A minibinder against a cyanobacterial restriction enzyme domain

An arginine stands between two glutamates on a strand of the target, beside a helical surface that mixes hydrophobic and charged side chains. The target is a Type I restriction enzyme R protein N-terminal domain-containing protein from Cyanophyceae, possibly a single domain of it, and the binder is a 65-residue miniprotein.

Target sequence: MALTSELAKREILISPVVTELIRFTQAELRIEYPLKVSNYLQGSLDYLLRMGSSHALIVIEAKRDDVESGFTQLLAELVAVDQWEKAPQSTLLVGAVSTGNLWQFGILNRTTKQFTQGLNAYLVPNDLDALMRVLVSVLKDGANAIKE

Starting binder: MLFESAEEFLKLRAFVAEQLAKGYDVVIKIDEDGSLVAYAFDDGSDDYENAVAVFTPDGYLEFRR

Structure prediction before any mutation:
Amino acid sequence: MALTSELAKREILISPVVTELIRFTQAELRIEYPLKVSNYLQGSLDYLLRMGSSHALIVIEAKRDDVESGFTQLLAELVAVDQWEKAPQSTLLVGAVSTGNLWQFGILNRTTKQFTQGLNAYLVPNDLDALMRVLVSVLKDGANAIKE
Amino acid sequence: MLFESAEEFLKLRAFVAEQLAKGYDVVIKIDEDGSLVAYAFDDGSDDYENAVAVFTPDGYLEFRR
């Protein structure tokens, strides 16, 4: 409720969730990571979490009134990760878009090239326990936690 | 707890930005004490003993290799 600026929401809501996520999973975290596959396929990954070579999660910070741009950015970054020499082994690449309070997931199938948004939206703090369970499961077991 | 994590994360972001500007890879982990630590590598190493700089909650350390 006291979160009135977009910057404060990012640092008070998103970063703590990511921190707790690596506490639970021991994932390796990279932030503001410059990924460049080519001049036409590059991005700065707000948060990249990795569980060895098997699973990864990208988290995109989005402004409250621009969640759809967040998903456009997520798709572009997942396409870049698919072409990345260090890409995870899984065929489903997962990311989340968050405004701080709102969290939603997207999945890129590397084989079919289809991008799918998850059906559920999670509101922090009310849905925090459910959100954390999904995030942990994505890092440990992959996209099955969020597939319909 | 969320507020303490946010302040710690802001300091971490500053460290990361500095190391990325040098062209280093920066990996963030939780150590065995439960604290956030970050390791910077100049050669793509994944061996933490080879880090050229380390961030801890108490401060920032550089190592010469």
């Amino acid at each position: 409720m006291a979160l009135t600026s977009e910057l404060a929401k990012r640092e008070i809501l998103i970063s703590p969730v990511v921190t707790e996520l690596i506490r639970f999973t021991q994932a390796e975290l990279r932030i503001e990571y410059p990924l460049k596959v080519s001049n036409y396929l590059q991005g700065s990954l707000d948060y990249l979490l990795r569980m060895g070579s098997s699973h990864a999660l990208i988290v995109i910070e989005a402004k409250r009134d621009d969640v759809e741009s967040g998903f456009t950015q997520l798709l572009a970054e997942l396409v870049a990760v698919d072409q990345w020499e260090k890409a995870p082994q899984s065929t489903l690449l997962v990311g989340a878009v968050s405004t701080g309070n709102l969290w939603q997931f997207g999945i890129l199938n590397r084989t079919t090239k289809q991008f799918t948004q998850g059906l559920n939206a999670y509101l922090v703090p009310n849905d925090l326990d459910a959100l954390m369970r999904v995030l942990v499961s994505v890092l440990k077991d992959g996209a099955n936690a969020i597939k319909e | 707890m969320l507020f303490e994590s946010a302040e710690e994360f802001l300091k971490l972001r500053a460290f990361v930005a500095e190391q990325l500007a040098k062209g280093y890879d920066v990996v963030i982990k939780i150590d065995e004490d439960g604290s956030l630590v970050a390791y910077a590598f100049d050669d793509g190493s994944d061996d933490y003993e080879n880090a050229v700089a380390v961030f801890t909650p108490d401060g920032y350390l550089e190592f010469r290799r």

All structures here are computed, so every effect on binding is a prediction rather than a measurement.

Target residues are labelled as such throughout, and all others belong to the binder. At the start, the binder's first strand pairs its I28 backbone with target L29, while D25 forms a salt bridge with that arginine, target R30. The first helix lays F9, R13 and V16 against target I31. Each design is made from, and compared with, the best one so far, called the reference.

Design 1. The edits are L to F at position 2, a loop residue grazing target I12, and R to N at position 13, whose arginine forms salt bridges with target E11, E32 and E61 but lies near positive target R10. The design ranks worse. The binder shifts, F2 meets target P16, E20 and L128, and N13 touches only target I14. Losing the salt bridges probably outweighs any relief from charge repulsion.

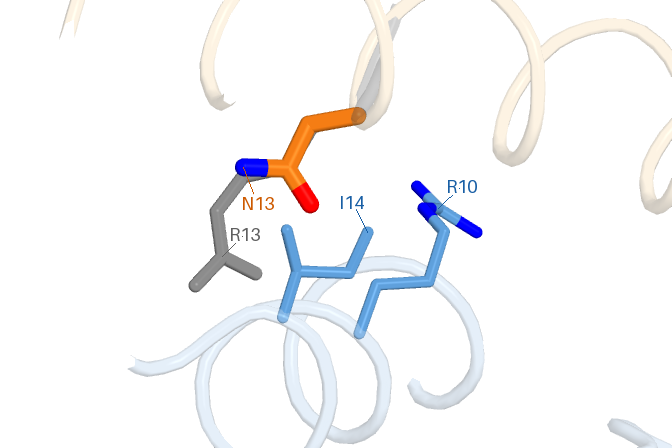
R to N at position 13 near target R10 and I14, with the old binder overlaid on the new pose (old side chain gray, new orange, target residues blue). Here and below, any dashes link polar atoms that lie close in one sampled model; the text goes by what most predictions agree on, which may be fewer bonds.

Design 2. The first strand takes I to V at position 28, K to R at position 29 and I to M at position 30. Beforehand, I28 touches target L29 and I31, K29 target E28, and I30 target I22 and R23. This is a better predicted binder and becomes the reference. V28 keeps the backbone pairing, M30 keeps its predecessor's partners, R29 has no stable contact, and L36 gains target I22. The strand may fit more comfortably, though no single edit can be credited.

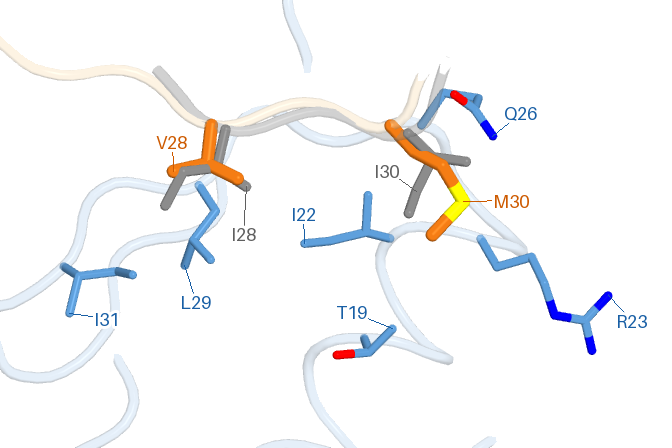
I to V at position 28 and I to M at position 30, with target I22, R23, L29 and I31.

Design 3. This design combines F to H at position 9, L to I at position 12 and L to I at position 36. F9 rests against target S15, L29, I31 and Y47, L12 against target I31, and second-strand L36 against target T19 and I22. It ranks far worse. In a shifted pose, H9 only brushes target E20 and R23, I36 grazes target I22, and I12 has no lasting partner. Lost hydrophobic packing is the likely cost.

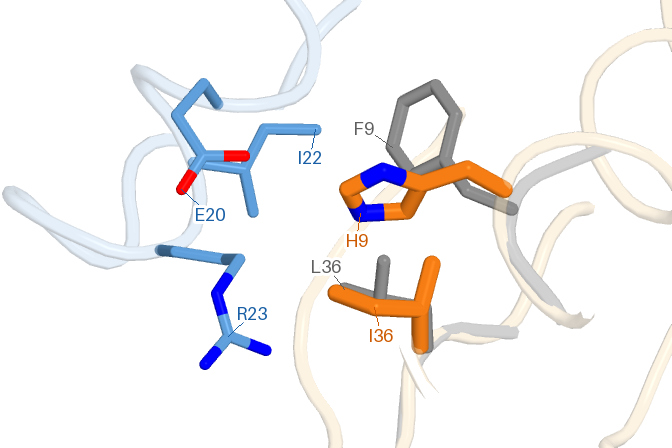
F to H at position 9 and L to I at position 36, overlaid on the new pose near target E20, I22 and R23.

Design 4. The first helix receives E to G at position 8, which has no steady partner, and L to Y at position 12, which touches target I31. The pair is predicted to diminish binding greatly. The binder moves, Y12 meets target T19, and F9 and R13 leave target I31. Glycine may destabilize the helix, although its effect is not isolated.

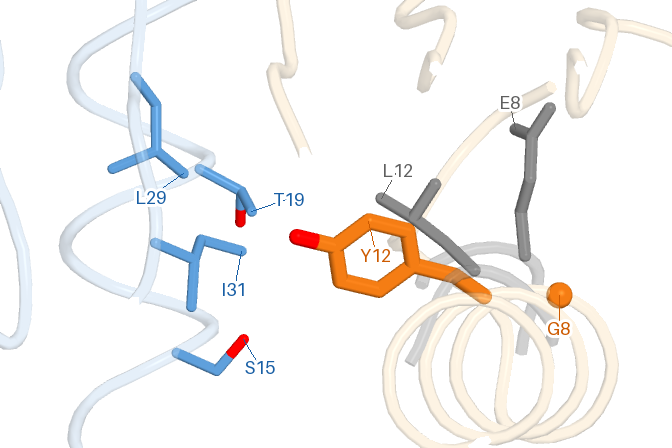
E to G at position 8 and L to Y at position 12, overlaid on the new pose near target S15, T19, L29 and I31.

Design 5. L to Y at position 12 now accompanies V to L at position 27, replacing residues that touch target I31 and E28, respectively. The combination is predicted to boost binding and becomes the reference. The pose shifts: Y12 lies on target T19, L27 spans target E28 and R30, and F9 moves to target P16. R13, now without salt bridges, hydrogen-bonds to the backbone of target E11. Comparison with design 4 suggests that the glycine hurts, the longer leucine helps, or both.

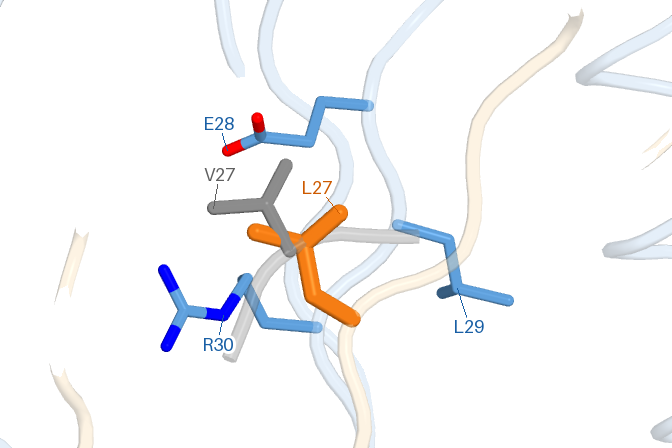
V to L at position 27, with target E28, L29 and R30.

Design 6. The edits are M to Q at position 1, R to N at position 13 and F to E at position 41. M1 grazes target R23, R13 holds target E11, and second-strand F41 brushes target R30. The result is a much poorer predicted binder. N13 keeps target E11 and adds a hydrogen bond to target S15, while E41 has no stable contact and S45 loses its bond to target R30. These small changes do not readily explain so large a drop.

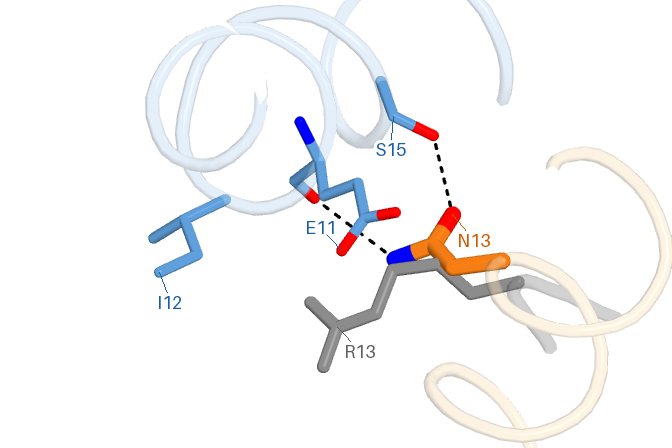
R to N at position 13, with target E11, I12 and S15.

Design 7. Two loop residues change, L to F at position 2 and N to E at position 50. L2 sits on target P16 and E20 and makes a backbone hydrogen bond to target R23, whereas N50 has no regular partner. The design ranks far worse. F2 instead bonds to target E20 and leans on target R23, and E50 stays unengaged. G44 and D46 both release target R30, which may account for the loss.

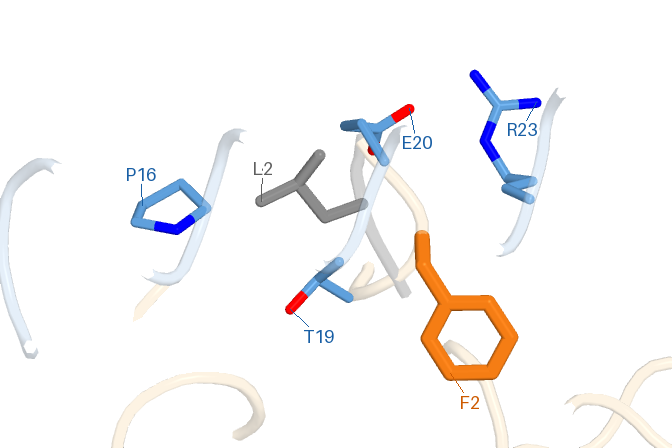
L to F at position 2, with target P16, T19, E20 and R23.

Design 8. L to F at position 2 joins L to V at position 27 and V to I at position 54. L2 contacts the target helix, L27 covers target E28 and R30, and third-strand V54 has no steady contact. These edits are predicted to diminish binding sharply. V27 keeps both partners and I54 gains none, but F2 merely skims target R23. Looser anchoring seems likely, since G44 also loses target R30.

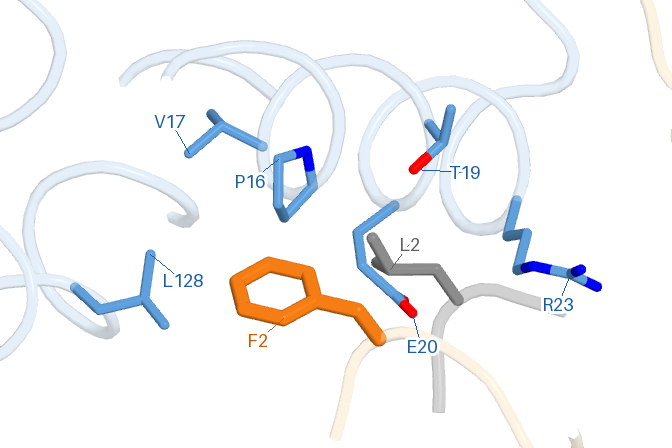
L to F at position 2, with target P16, E20, R23 and L128.

Design 9. The edits are D to N at position 25 and G to P at position 44. Both old residues hold target R30, D25 through a salt bridge and G44 through its loop backbone. The design ranks worse. N25 retains contact with target P34, and P44 lies against target Y33 and P34. Neither engages the arginine, and the new packing apparently fails to compensate.

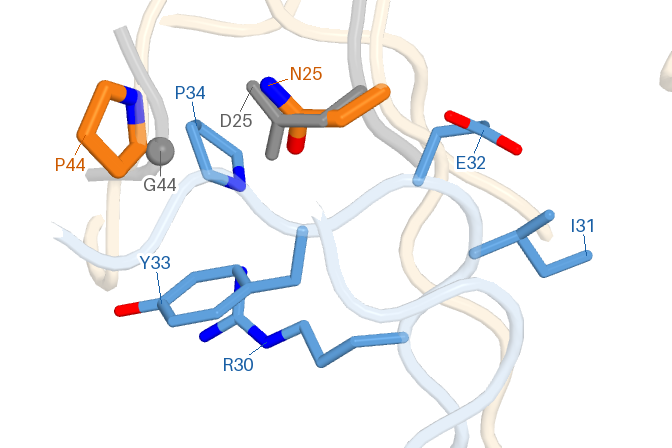
D to N at position 25 and G to P at position 44, with target R30, Y33 and P34.

Design 10. L to N at position 2 comes with L to H at position 20. The first leucine covers target P16 and E20, and the second, in the helix, target I31 and E32. This is a poorer predicted binder. The pose changes, N2 disengages, and H20 moves to target Y33 and P34. The polar replacements probably fit these leucine-covered surfaces less well.

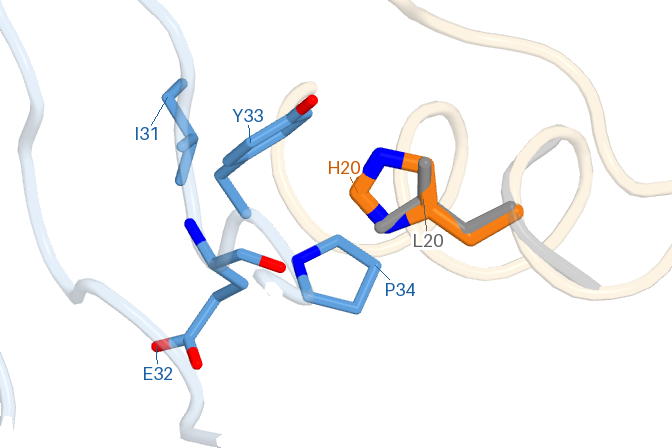
L to H at position 20, overlaid on the new pose near target I31, E32, Y33 and P34.

Design 11. Here the edits are L to N at position 20, which touches target I31 and E32, and D to E at position 25, which contacts target R30 and P34. The design ranks far worse. As the binder shifts, N20 bonds to the backbone of target E32 and E25 to target Y33. V26 loses its backbone bond with target I31, suggesting that the new hydrogen bonds cannot replace strand pairing and the position 25 salt bridge.

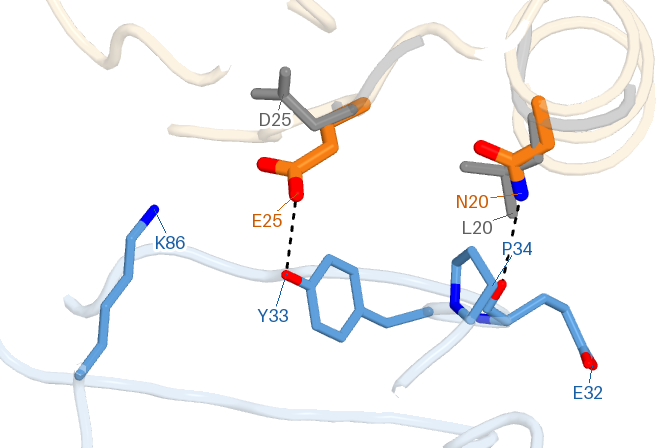
L to N at position 20 and D to E at position 25, overlaid on the new pose near target E32, Y33, P34 and K86.

Design 12. L to I at position 2 is paired with G to P at position 44, replacing contacts with the target helix and target R30, respectively. Together they are predicted to diminish binding. I2 scarcely reaches target E20 and R23, and P44 again rests on target Y33 and P34. Shape, as well as hydrophobicity, may matter at position 2, though the proline could explain the result alone.

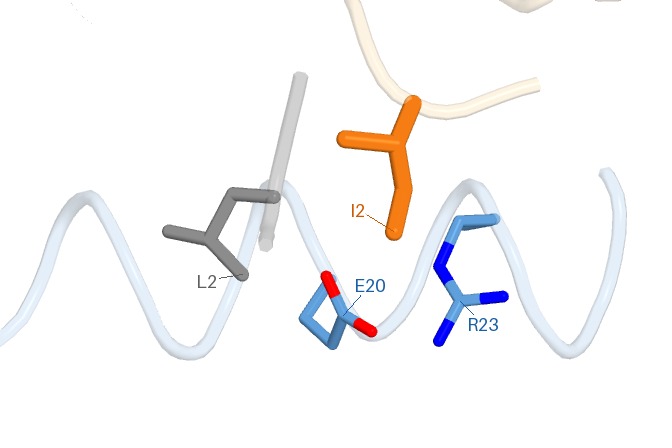
L to I at position 2, overlaid on the new pose near target E20 and R23.

Design 13. The edits are R to N at position 13, which holds target E11, and G to I at position 44, which bonds to target R30. A poorer predicted binder results. N13 hydrogen-bonds to target E11 and S15, I44 touches target P34, and M30 and L36 lose contacts with the target helix. Like proline, isoleucine may keep the loop backbone from reaching the arginine.

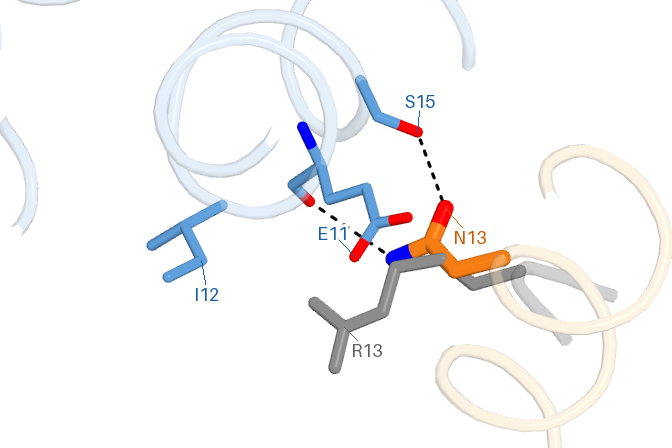
R to N at position 13, beside target E11, I12 and S15.

Design 14. This design makes Y to M at position 12, D to E at position 25 and L to V at position 27. Y12 touches target T19, D25 target R30 and P34, and L27 target E28 and R30. It ranks worse. In the shifted pose, E25 forms salt bridges with target R30 and K86, but M12 has no stable partner and V27 keeps only target E28. Lost packing plausibly outweighs the added charge pairing.

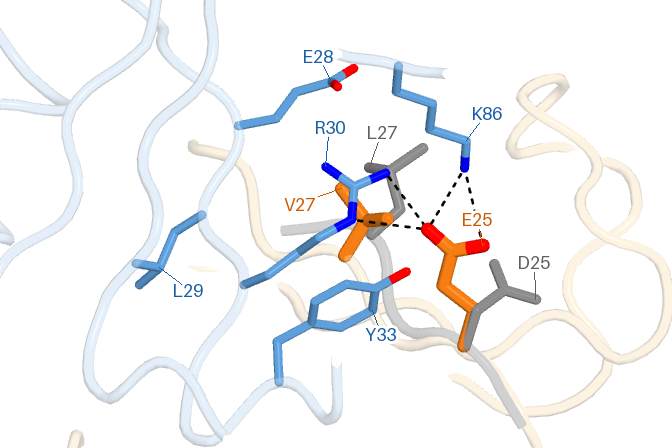
D to E at position 25 and L to V at position 27, overlaid on the new pose near target E28, R30, Y33 and K86.

Design 15. The edits are F to Y at position 3, L to M at position 27 and D to L at position 46. F3 lies on target T19, L27 on target E28 and R30, and loop residue D46 pairs with target R30 and K86. The design ranks far worse. No reliable pose emerges, so new contacts cannot be assigned. Removing an acid from beside two positive charges is one plausible cause.

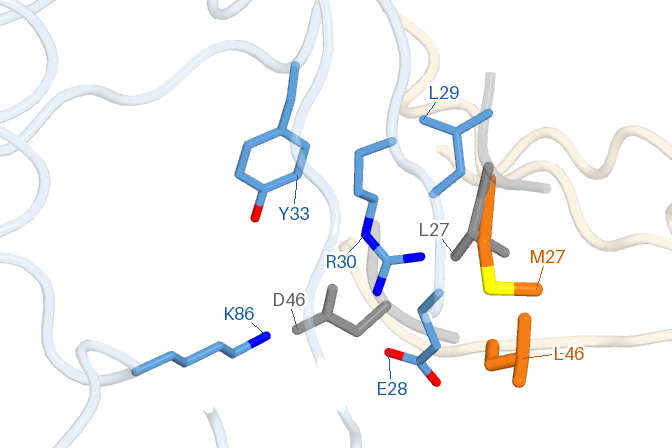
L to M at position 27 and D to L at position 46, with target E28, R30 and K86.

Design 16. The first strand takes V to F at position 28, which touches target I22 and L29, and R to F at position 29, which grazes target I22. This is a much poorer predicted binder. F28 keeps the backbone pairing but trades target I22 for target I31, and F29 finds no partner. The added bulk may drive the accompanying shift, which pulls F9 off target P16 and R13 off target E11.

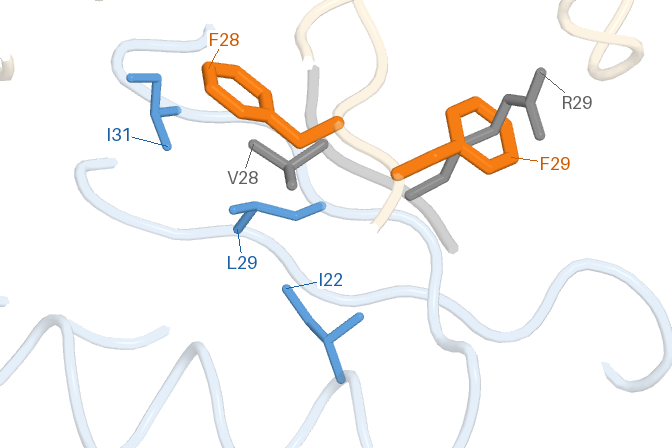
V to F at position 28 and R to F at position 29, with target I22, L29 and I31.

Design 17. The edits are L to E at position 2, R to N at position 13 and L to F at position 20. L2 covers target P16 and E20, R13 target E11, and L20 target I31 and E32. The design ranks worse. E2 disengages, N13 bonds to target E11 and S15, and F20 exchanges target I31 for target L7. Repulsion between E2 and target E20 may add to the cost of lost leucine packing.

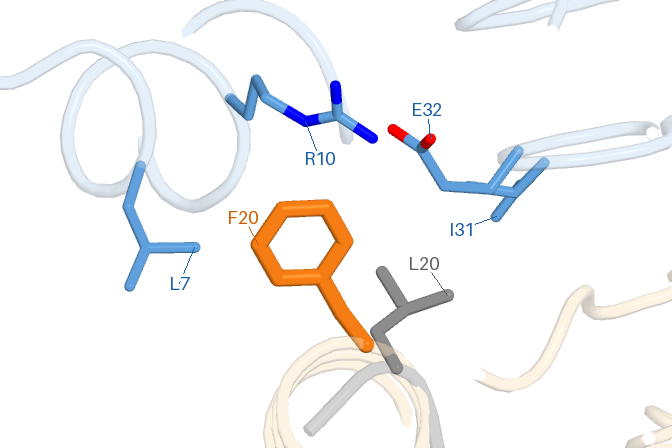
L to F at position 20, with target L7, R10, I31 and E32.

Design 5 is the best overall, ranking better than the start with a confidently predicted interface. It carries Y12 and L27 together with V28, R29 and M30 from design 2.

Final binder: MLFESAEEFLKYRAFVAEQLAKGYDVLVRMDEDGSLVAYAFDDGSDDYENAVAVFTPDGYLEFRR

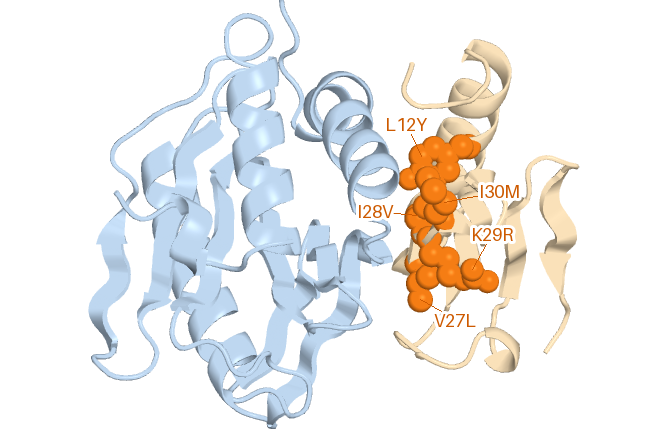
The final complex, with the target pale blue, the binder pale orange and side chains that differ from the start as orange spheres.

Because every design combines edits, preferences at single positions remain inferences. The predictions favor a strand whose V26 and V28 backbones pair with target I31 and L29, carrying moderately sized hydrophobic side chains: L27 over target E28 and R30, and V28 and M30, with nearby L36, against target I22. Around target R30, they favor aspartates at positions 25 and 46 and backbone hydrogen bonds from G44 and S45. Along the target helix, they favor leucine at position 2, aromatic rings at positions 3, 9 and 12 over target P16 and T19, and arginine at position 13. V16 and L20 provide hydrophobic cover for target I31.

The predictions disfavor designs that replace the leucines at positions 2 and 20, put glycine in the first helix, crowd positions 28 and 29 with rings, or give up the polar contacts surrounding target R30.